# Designing a minibinder for a Bacillota N-acetyltransferase domain

The binder covers a largely helical surface of the target, an N-acetyltransferase domain-containing protein from Bacillota. Aromatic and aliphatic side chains run across this patch, with charged residues alongside. All structures and binding outcomes described here come from computation, not measurement.

Target sequence: MITLHAIDKDNWEDCIRLKPTPEQEKWIAPNLYSIAEAQFMEGFETRAIYHDEEMIGFVMYGLHPHDDNYWIYRFMIDGKFQGLHYAKPAIRLVLEEIRSSPDTTDDVMLCYKPENERAERLYSQIGFKEAGIAPWGDVMAKYSFIE

Starting binder: RRLSASDIFDDAEEFEAVVRRVRDAAAAGPPPPDDPAVVYGEDATPREQLQAAVAWLYVNDPEFRERFDRQ

Here is the predicted structure of the unmutated complex.
Amino acid sequence: MITLHAIDKDNWEDCIRLKPTPEQEKWIAPNLYSIAEAQFMEGFETRAIYHDEEMIGFVMYGLHPHDDNYWIYRFMIDGKFQGLHYAKPAIRLVLEEIRSSPDTTDDVMLCYKPENERAERLYSQIGFKEAGIAPWGDVMAKYSFIE
Amino acid sequence: RRLSASDIFDDAEEFEAVVRRVRDAAAAGPPPPDDPAVVYGEDATPREQLQAAVAWLYVNDPEFRERFDRQ
Repeated sequence: MITLHAIDKDNWEDCIRLKPTPEQEKWIAPNLYSIAEAQFMEGFETRAIYHDEEMIGFVMYGLHPHDDNYWIYRFMIDGKFQGLHYAKPAIRLVLEEIRSSPDTTDDVMLCYKPENERAERLYSQIGFKEAGIAPWGDVMAKYSFIE
Repeated sequence: RRLSASDIFDDAEEFEAVVRRVRDAAAAGPPPPDDPAVVYGEDATPREQLQAAVAWLYVNDPEFRERFDRQ
């Protein structure tokens, strides 16, 4: 069973030990950096991703102050747990948390590198649709709650 | 439930000491954002690693610093 848990004083050390594949390390900020950034600033939500009682991944999301959309800023599954079909249910739980928030939005945004075919396939299968190219070259994608 | 500064720093003096170490390291050249070895060496504990990351953001990210000081 996939579940999301807030990052707290009891679990943050385990979270910083999670590692994506070596190839993915080029594209994903380390969890240490994300935790430092998110825990001391408003507007970021961080979650550890569990399969049963085992921590398998991390996600950071929040309401963007300038475009008033929710964004999934960071998402990773530890390399040991990839290819086990955990990523899709994890992202769906994030979308449900956003939809249930009092400040929810019609759309949820994310970006990924154009070379990252695995991310493209994952998000497309969930229902994200390409929404343009960011100025820094990433593919932007959008999930709509109303369509 | 959220981590707070009191979870990873004993007091303001420890925080200021870590910030000073980051500033001194930055004077020798900019450190990588999440490289705790710049401040504590390669044997840094998780607590020291998070201290270094927070201090680095405080020194190098004006928006982070402004929000941090407001708390």

Each trial alters the template, meaning the best binder so far, and is compared with it. Substitutions are always in the binder.

## Trial 1

Q: Loop residue Arg2 grazes target Ile7, Ala38, Gln39 and Met41. What does lysine in its place do?

A: Predicted binding is essentially unchanged, so the template stays. Lysine rests against target Gln39 and preserves the positive charge.

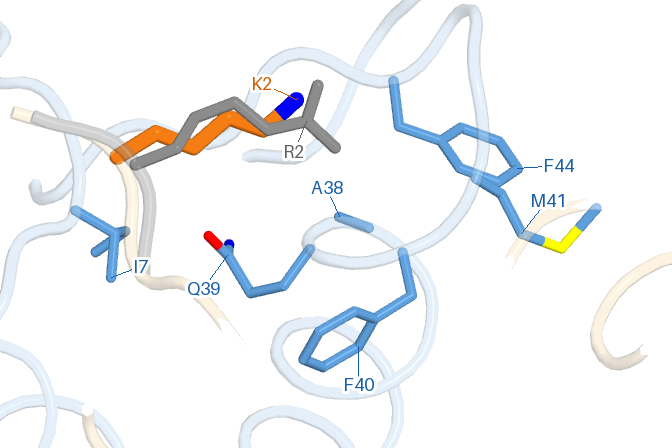
Lysine (orange) in place of Arg2 (gray), with target residues including Gln39 and Met41 in blue. Dashes in these pictures mark polar contacts in a single prediction; the text follows the consensus of the predictions, so the two can differ.

## Trial 2

Q: Loop residue Leu3 contacts target Asp8, Lys9, Trp12 and Gln39, while Arg47 in helix 3 brushes that tryptophan. What about methionine in place of Leu3 and isoleucine in place of Arg47?

A: Predicted binding is much weaker, with no reliable placement of the binder. Leucine's branched shape may matter, but either substitution could be responsible.

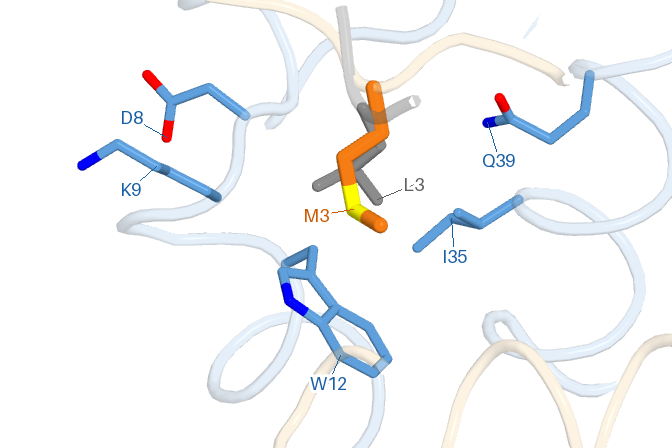
Methionine in place of Leu3, near target Lys9, Trp12 and Gln39.

## Trial 3

Q: Loop residue Asp34 lies against target Tyr33. What follows from phenylalanine in its place, plus serine in place of Leu3 beside target Trp12?

A: The modelled interaction gets weaker, and its geometry is uncertain. Small, polar serine probably sacrifices leucine's nonpolar contacts, though phenylalanine may contribute.

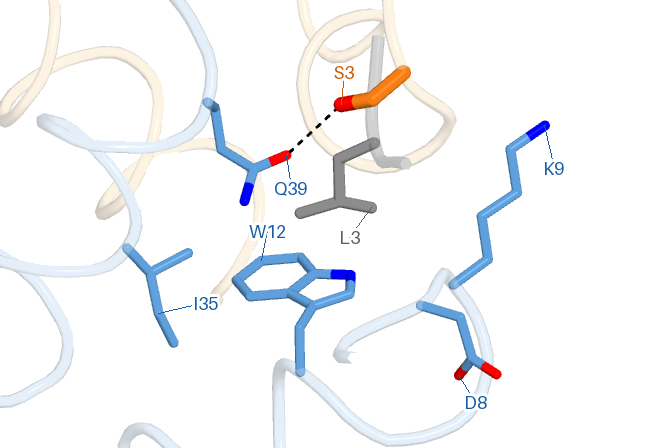
Serine in place of Leu3, near target Lys9, Trp12 and Gln39.

## Trial 4

Q: Val54 in helix 3 meets target Ala36 and Phe40, and terminal Arg1 skims target Ile7, Asp8 and Lys9. How do glutamate in place of Val54 and proline in place of Arg1 fare?

A: Predicted binding is greatly reduced, leaving no dependable pose. Burying a charge against nonpolar residues is a plausible cause, although proline's effect cannot be separated.

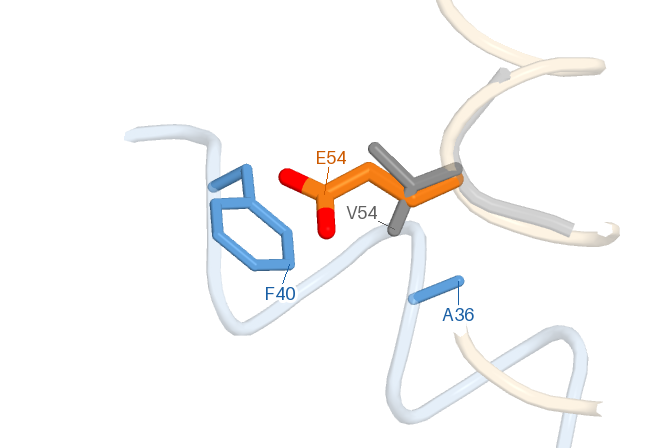
Glutamate in place of Val54, overlaid on the template's pose beside target Ala36 and Phe40.

## Trial 5

Q: Ala53 in helix 3 touches target Leu32, and Asp34 touches target Tyr33. What happens with isoleucine in place of each?

A: Predicted binding is weaker, and the new contacts are uncertain. Isoleucine might crowd position 53, or the loop might suit aspartate better.

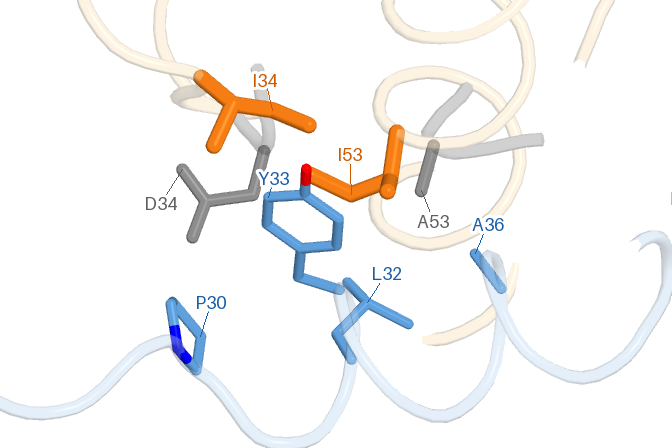
Isoleucine in place of both Ala53 and Asp34, near target Leu32, Tyr33 and Ala36.

## Trial 6

Q: What about leucine in place of Ala53, beside target Leu32, with glutamate in place of Asp7, a loop residue just reaching target Lys9?

A: The pair reduces predicted binding and gives no trustworthy pose. Both side chains grow longer, and either could disturb the fit.

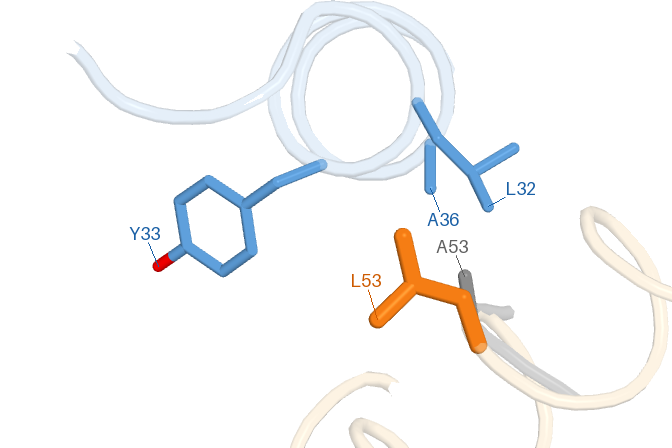
Leucine in place of Ala53, near target Leu32, Tyr33 and Ala36.

## Trial 7

Q: In helix 3, Pro46 sits against target Trp12 and Glu13, and Leu57 against target Tyr33, Ala36 and Glu37. What do tryptophan in place of Pro46 and arginine in place of Leu57 do?

A: The modelled interaction gets far weaker, without a settled arrangement. Tryptophan's bulk, arginine's charge at a largely nonpolar contact, or both could explain it.

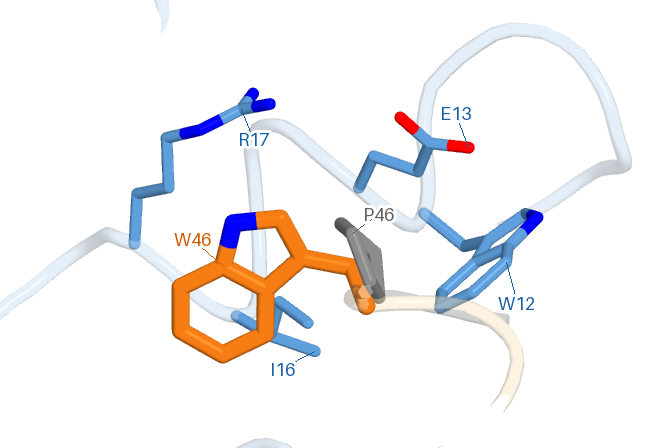
Tryptophan in place of Pro46, overlaid on the template's pose near target Trp12, Glu13 and Ile16.

## Trial 8

Q: Val54 contacts target Ala36 and Phe40, while loop residue Pro33 has no lasting target contact. What comes of isoleucine in place of Val54 and valine in place of Pro33?

A: Predicted binding is about the same, and neither is kept. Isoleucine meets the same partners and Val33 stays uninvolved, suggesting that position 54 tolerates slightly more nonpolar bulk.

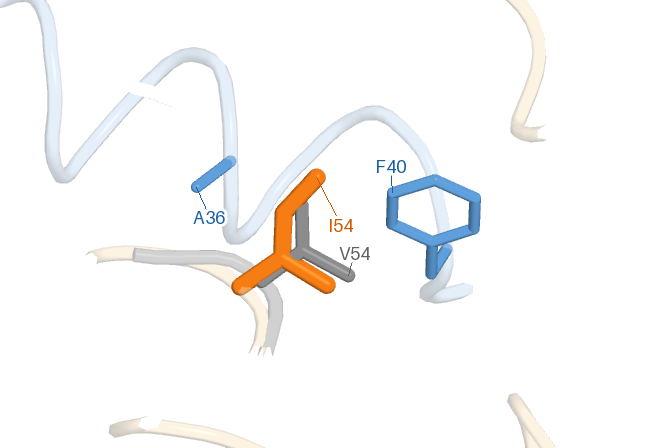
Isoleucine in place of Val54, beside target Ala36 and Phe40.

## Trial 9

Q: Leu50 in helix 3 nestles among target Trp12, Leu32 and Ala36. How does valine in its place fare?

A: Predicted binding is much weaker, and the binder cannot be placed confidently. Valine is probably too short to bridge these residues, and it favors helices less.

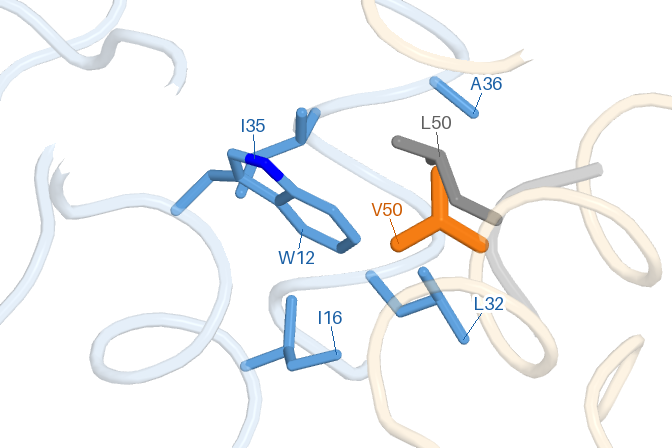
Valine in place of Leu50, near target Trp12, Leu32 and Ala36.

## Trial 10

Q: What does tyrosine in place of Pro46 do at the contact with target Trp12 and Glu13?

A: It sharply reduces predicted binding, leaving the pose unresolved. Compact proline likely fits against the tryptophan where a large aromatic side chain cannot.

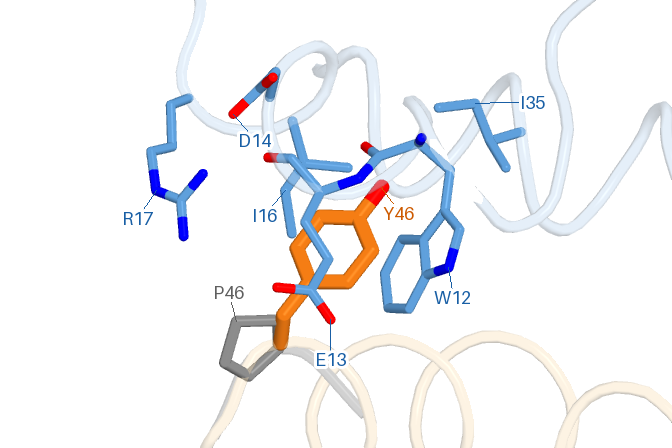
Tyrosine in place of Pro46, overlaid on the template's pose near target Trp12, Glu13 and Ile16.

## Trial 11

Q: Ala53 leans on target Leu32. What happens with valine in its place?

A: Predicted binding is improved, and Val53 joins the template. It reaches target Tyr33 and Ala36 as well as Leu32, apparently filling a small gap. Isoleucine and leucine may be too large, though neither is tested alone.

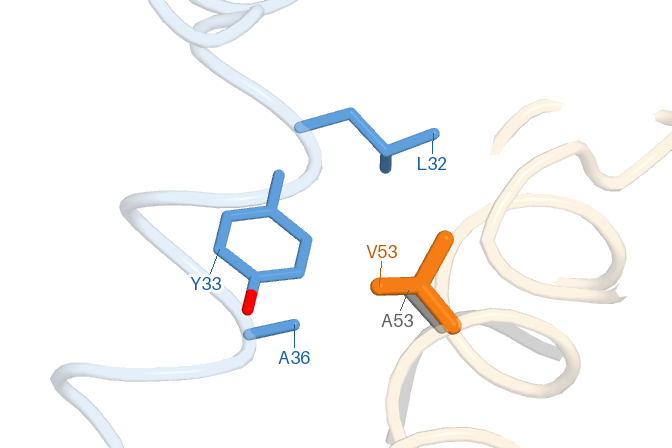
Valine in place of Ala53, beside target Leu32, Tyr33 and Ala36.

## Trial 12

Q: What about glutamine in place of Leu50, which contacts target Trp12, Leu32 and Ala36?

A: The modelled interaction gets much weaker, with no reliable geometry. Glutamine has reach, but its amide probably lacks hydrogen-bond partners here. The site seems to need both leucine's size and its nonpolar character.

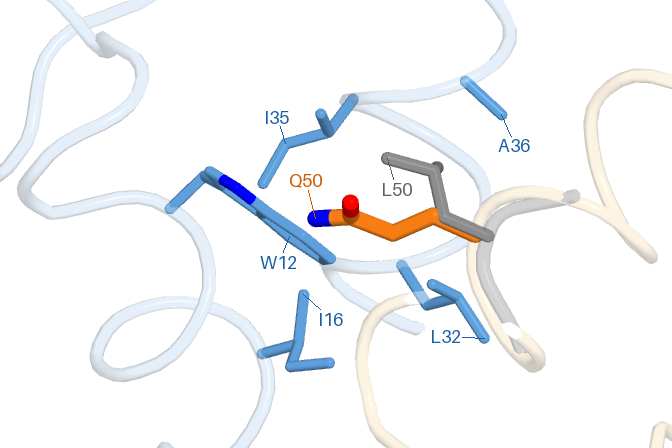
Glutamine in place of Leu50, overlaid on the template's pose near target Trp12, Leu32 and Ala36.

## Trial 13

Q: Glu63 in helix 4 touches target Met41. What follows from tyrosine in its place, together with tyrosine in place of Pro46 beside target Trp12 and Glu13?

A: Predicted binding is far weaker, and the pose is uncertain. Tyr46 probably suffices to explain this, given trial 10, so little is learned about position 63.

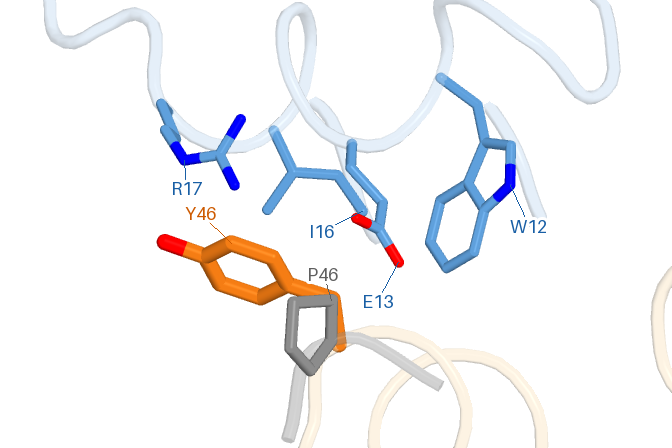
Tyrosine in place of Pro46, near target Trp12, Glu13 and Ile16.

## Trial 14

Q: Loop residue Ala5 rests on target Phe40. What does leucine in its place do?

A: Predicted binding is stronger, and Leu5 enters the template. It still contacts target Phe40, and its larger surface may reseat the loop. Binder Leu3 gains contact with that ring and a backbone hydrogen bond with target Ile7, while Arg2 shifts its hydrogen bond from the backbone of target Ala38 to that of Gln39. Binder Phe64 and Phe68 lose contact with the ring.

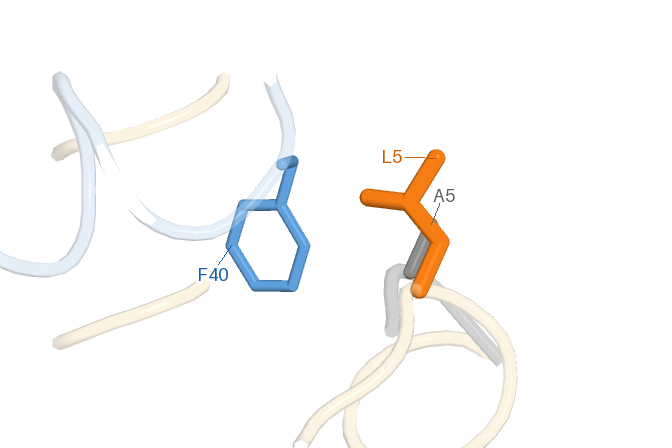
Leucine in place of Ala5, beside target Phe40.

## Trial 15

Q: Phe68 in helix 4 now has no consistent target contact. How does valine in its place fare?

A: Predicted binding is greatly reduced. Val68 and Phe64 touch target Phe40, and Arg2 hydrogen-bonds to the backbone of target Phe44. However, Leu3 loses target Phe40 and its backbone bond to target Ile7, and Leu50 loses target Ile35. Phe68 may support the interface indirectly.

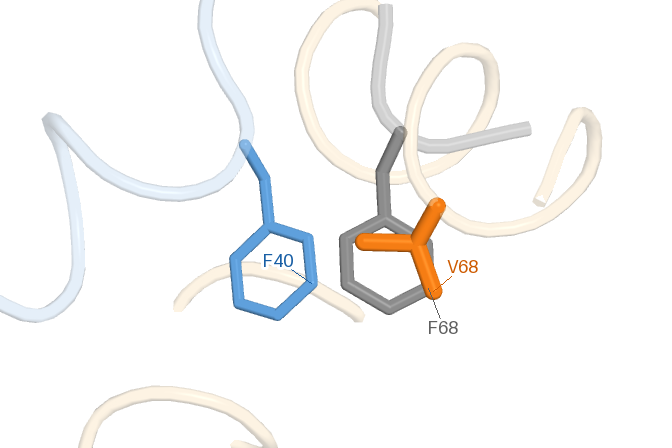
Valine in place of Phe68, beside target Phe40.

## Trial 16

Q: Neither Glu16 in helix 1 nor loop residue Pro31 steadily touches the target. What happens with alanine in place of each?

A: The modelled interaction gets stronger, and the template takes both. Neither alanine engages the target, so contacts do not explain the gain.

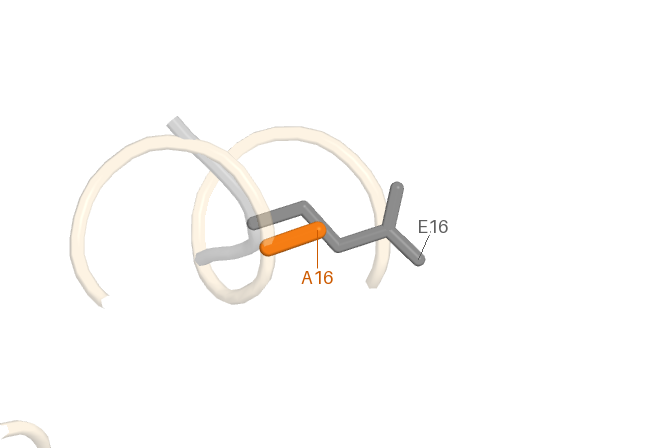
Alanine in place of Glu16, with no target residue close enough to show.

## Trial 17

Q: Loop residue Asp7 lightly touches target Lys9. What does glutamate in its place do alone?

A: Predicted binding is much weaker. Glu7 lies against target Lys9, and Phe68 and Gln71 reach target Phe40. But the backbone hydrogen bonds from Arg1 to target Lys9 and from Leu3 to target Ile7 disappear, which probably outweighs any added charge attraction.

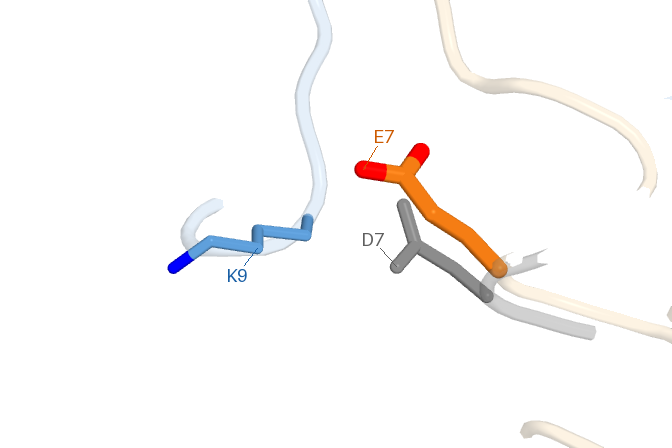
Glutamate in place of Asp7, beside target Lys9.

## Trial 18

Q: Pro36 and Val39 in helix 2 make no persistent target contact. What about phenylalanine in place of Pro36 and proline in place of Val39?

A: Predicted binding is reduced, although Phe36 reaches target Ala29, Pro30 and Tyr33. Pro39 gains no contact and may distort its helix, but either substitution could be the cause.

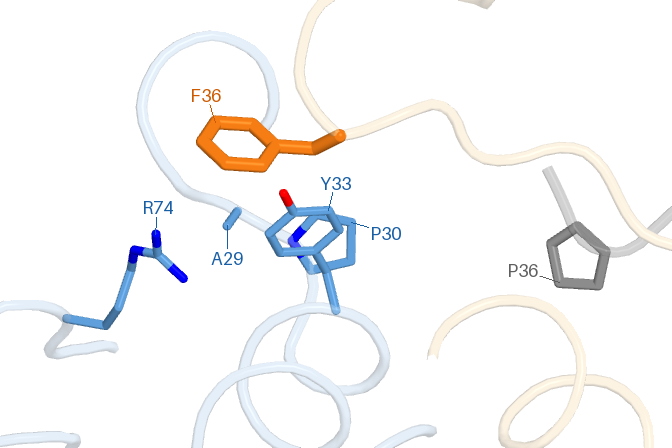
Phenylalanine in place of Pro36 near target Ala29, Pro30 and Tyr33, with the template overlaid on the new pose.

## The resulting design

The best design comes from trial 16 and carries Leu5, Ala16, Ala31 and Val53. Its predicted binding is much stronger than the starting binder's, and its interface is modelled with confidence.

Final binder: RRLSLSDIFDDAEEFAAVVRRVRDAAAAGPAPPDDPAVVYGEDATPREQLQAVVAWLYVNDPEFRERFDRQ

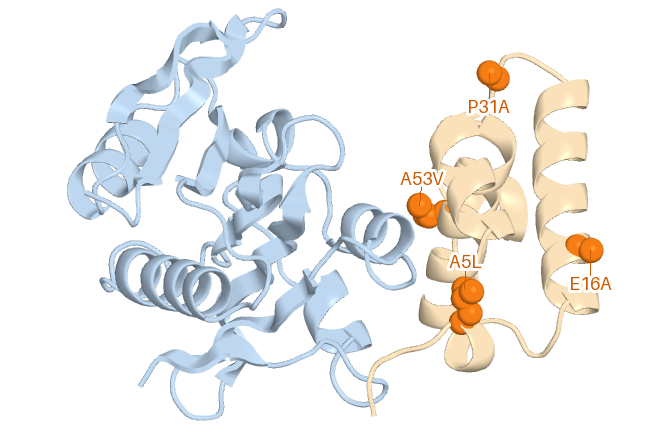
The final complex, with the target pale blue, the binder pale orange and the changed side chains as orange spheres.

## What this target wants

The predictions favor a closely fitted nonpolar face on binder helix 3: compact proline at 46 against target Trp12, leucine at 50 among target Trp12, Leu32 and Ala36, valine at 53, and valine or isoleucine at 54. Leu57 extends this face.

They also favor leucines at binder positions 3 and 5 around target Phe40, with that loop's backbone hydrogen-bonded to target Ile7 and Lys9. Binder Asp7 and Phe68 appear worth keeping despite their limited direct contact.

The modelled results argue against aromatic bulk at 46, a shorter or polar residue at 50 and, less certainly, charge at 54 or 57. They also warn against gaining a side-chain contact at the expense of the loop's backbone hydrogen bonds.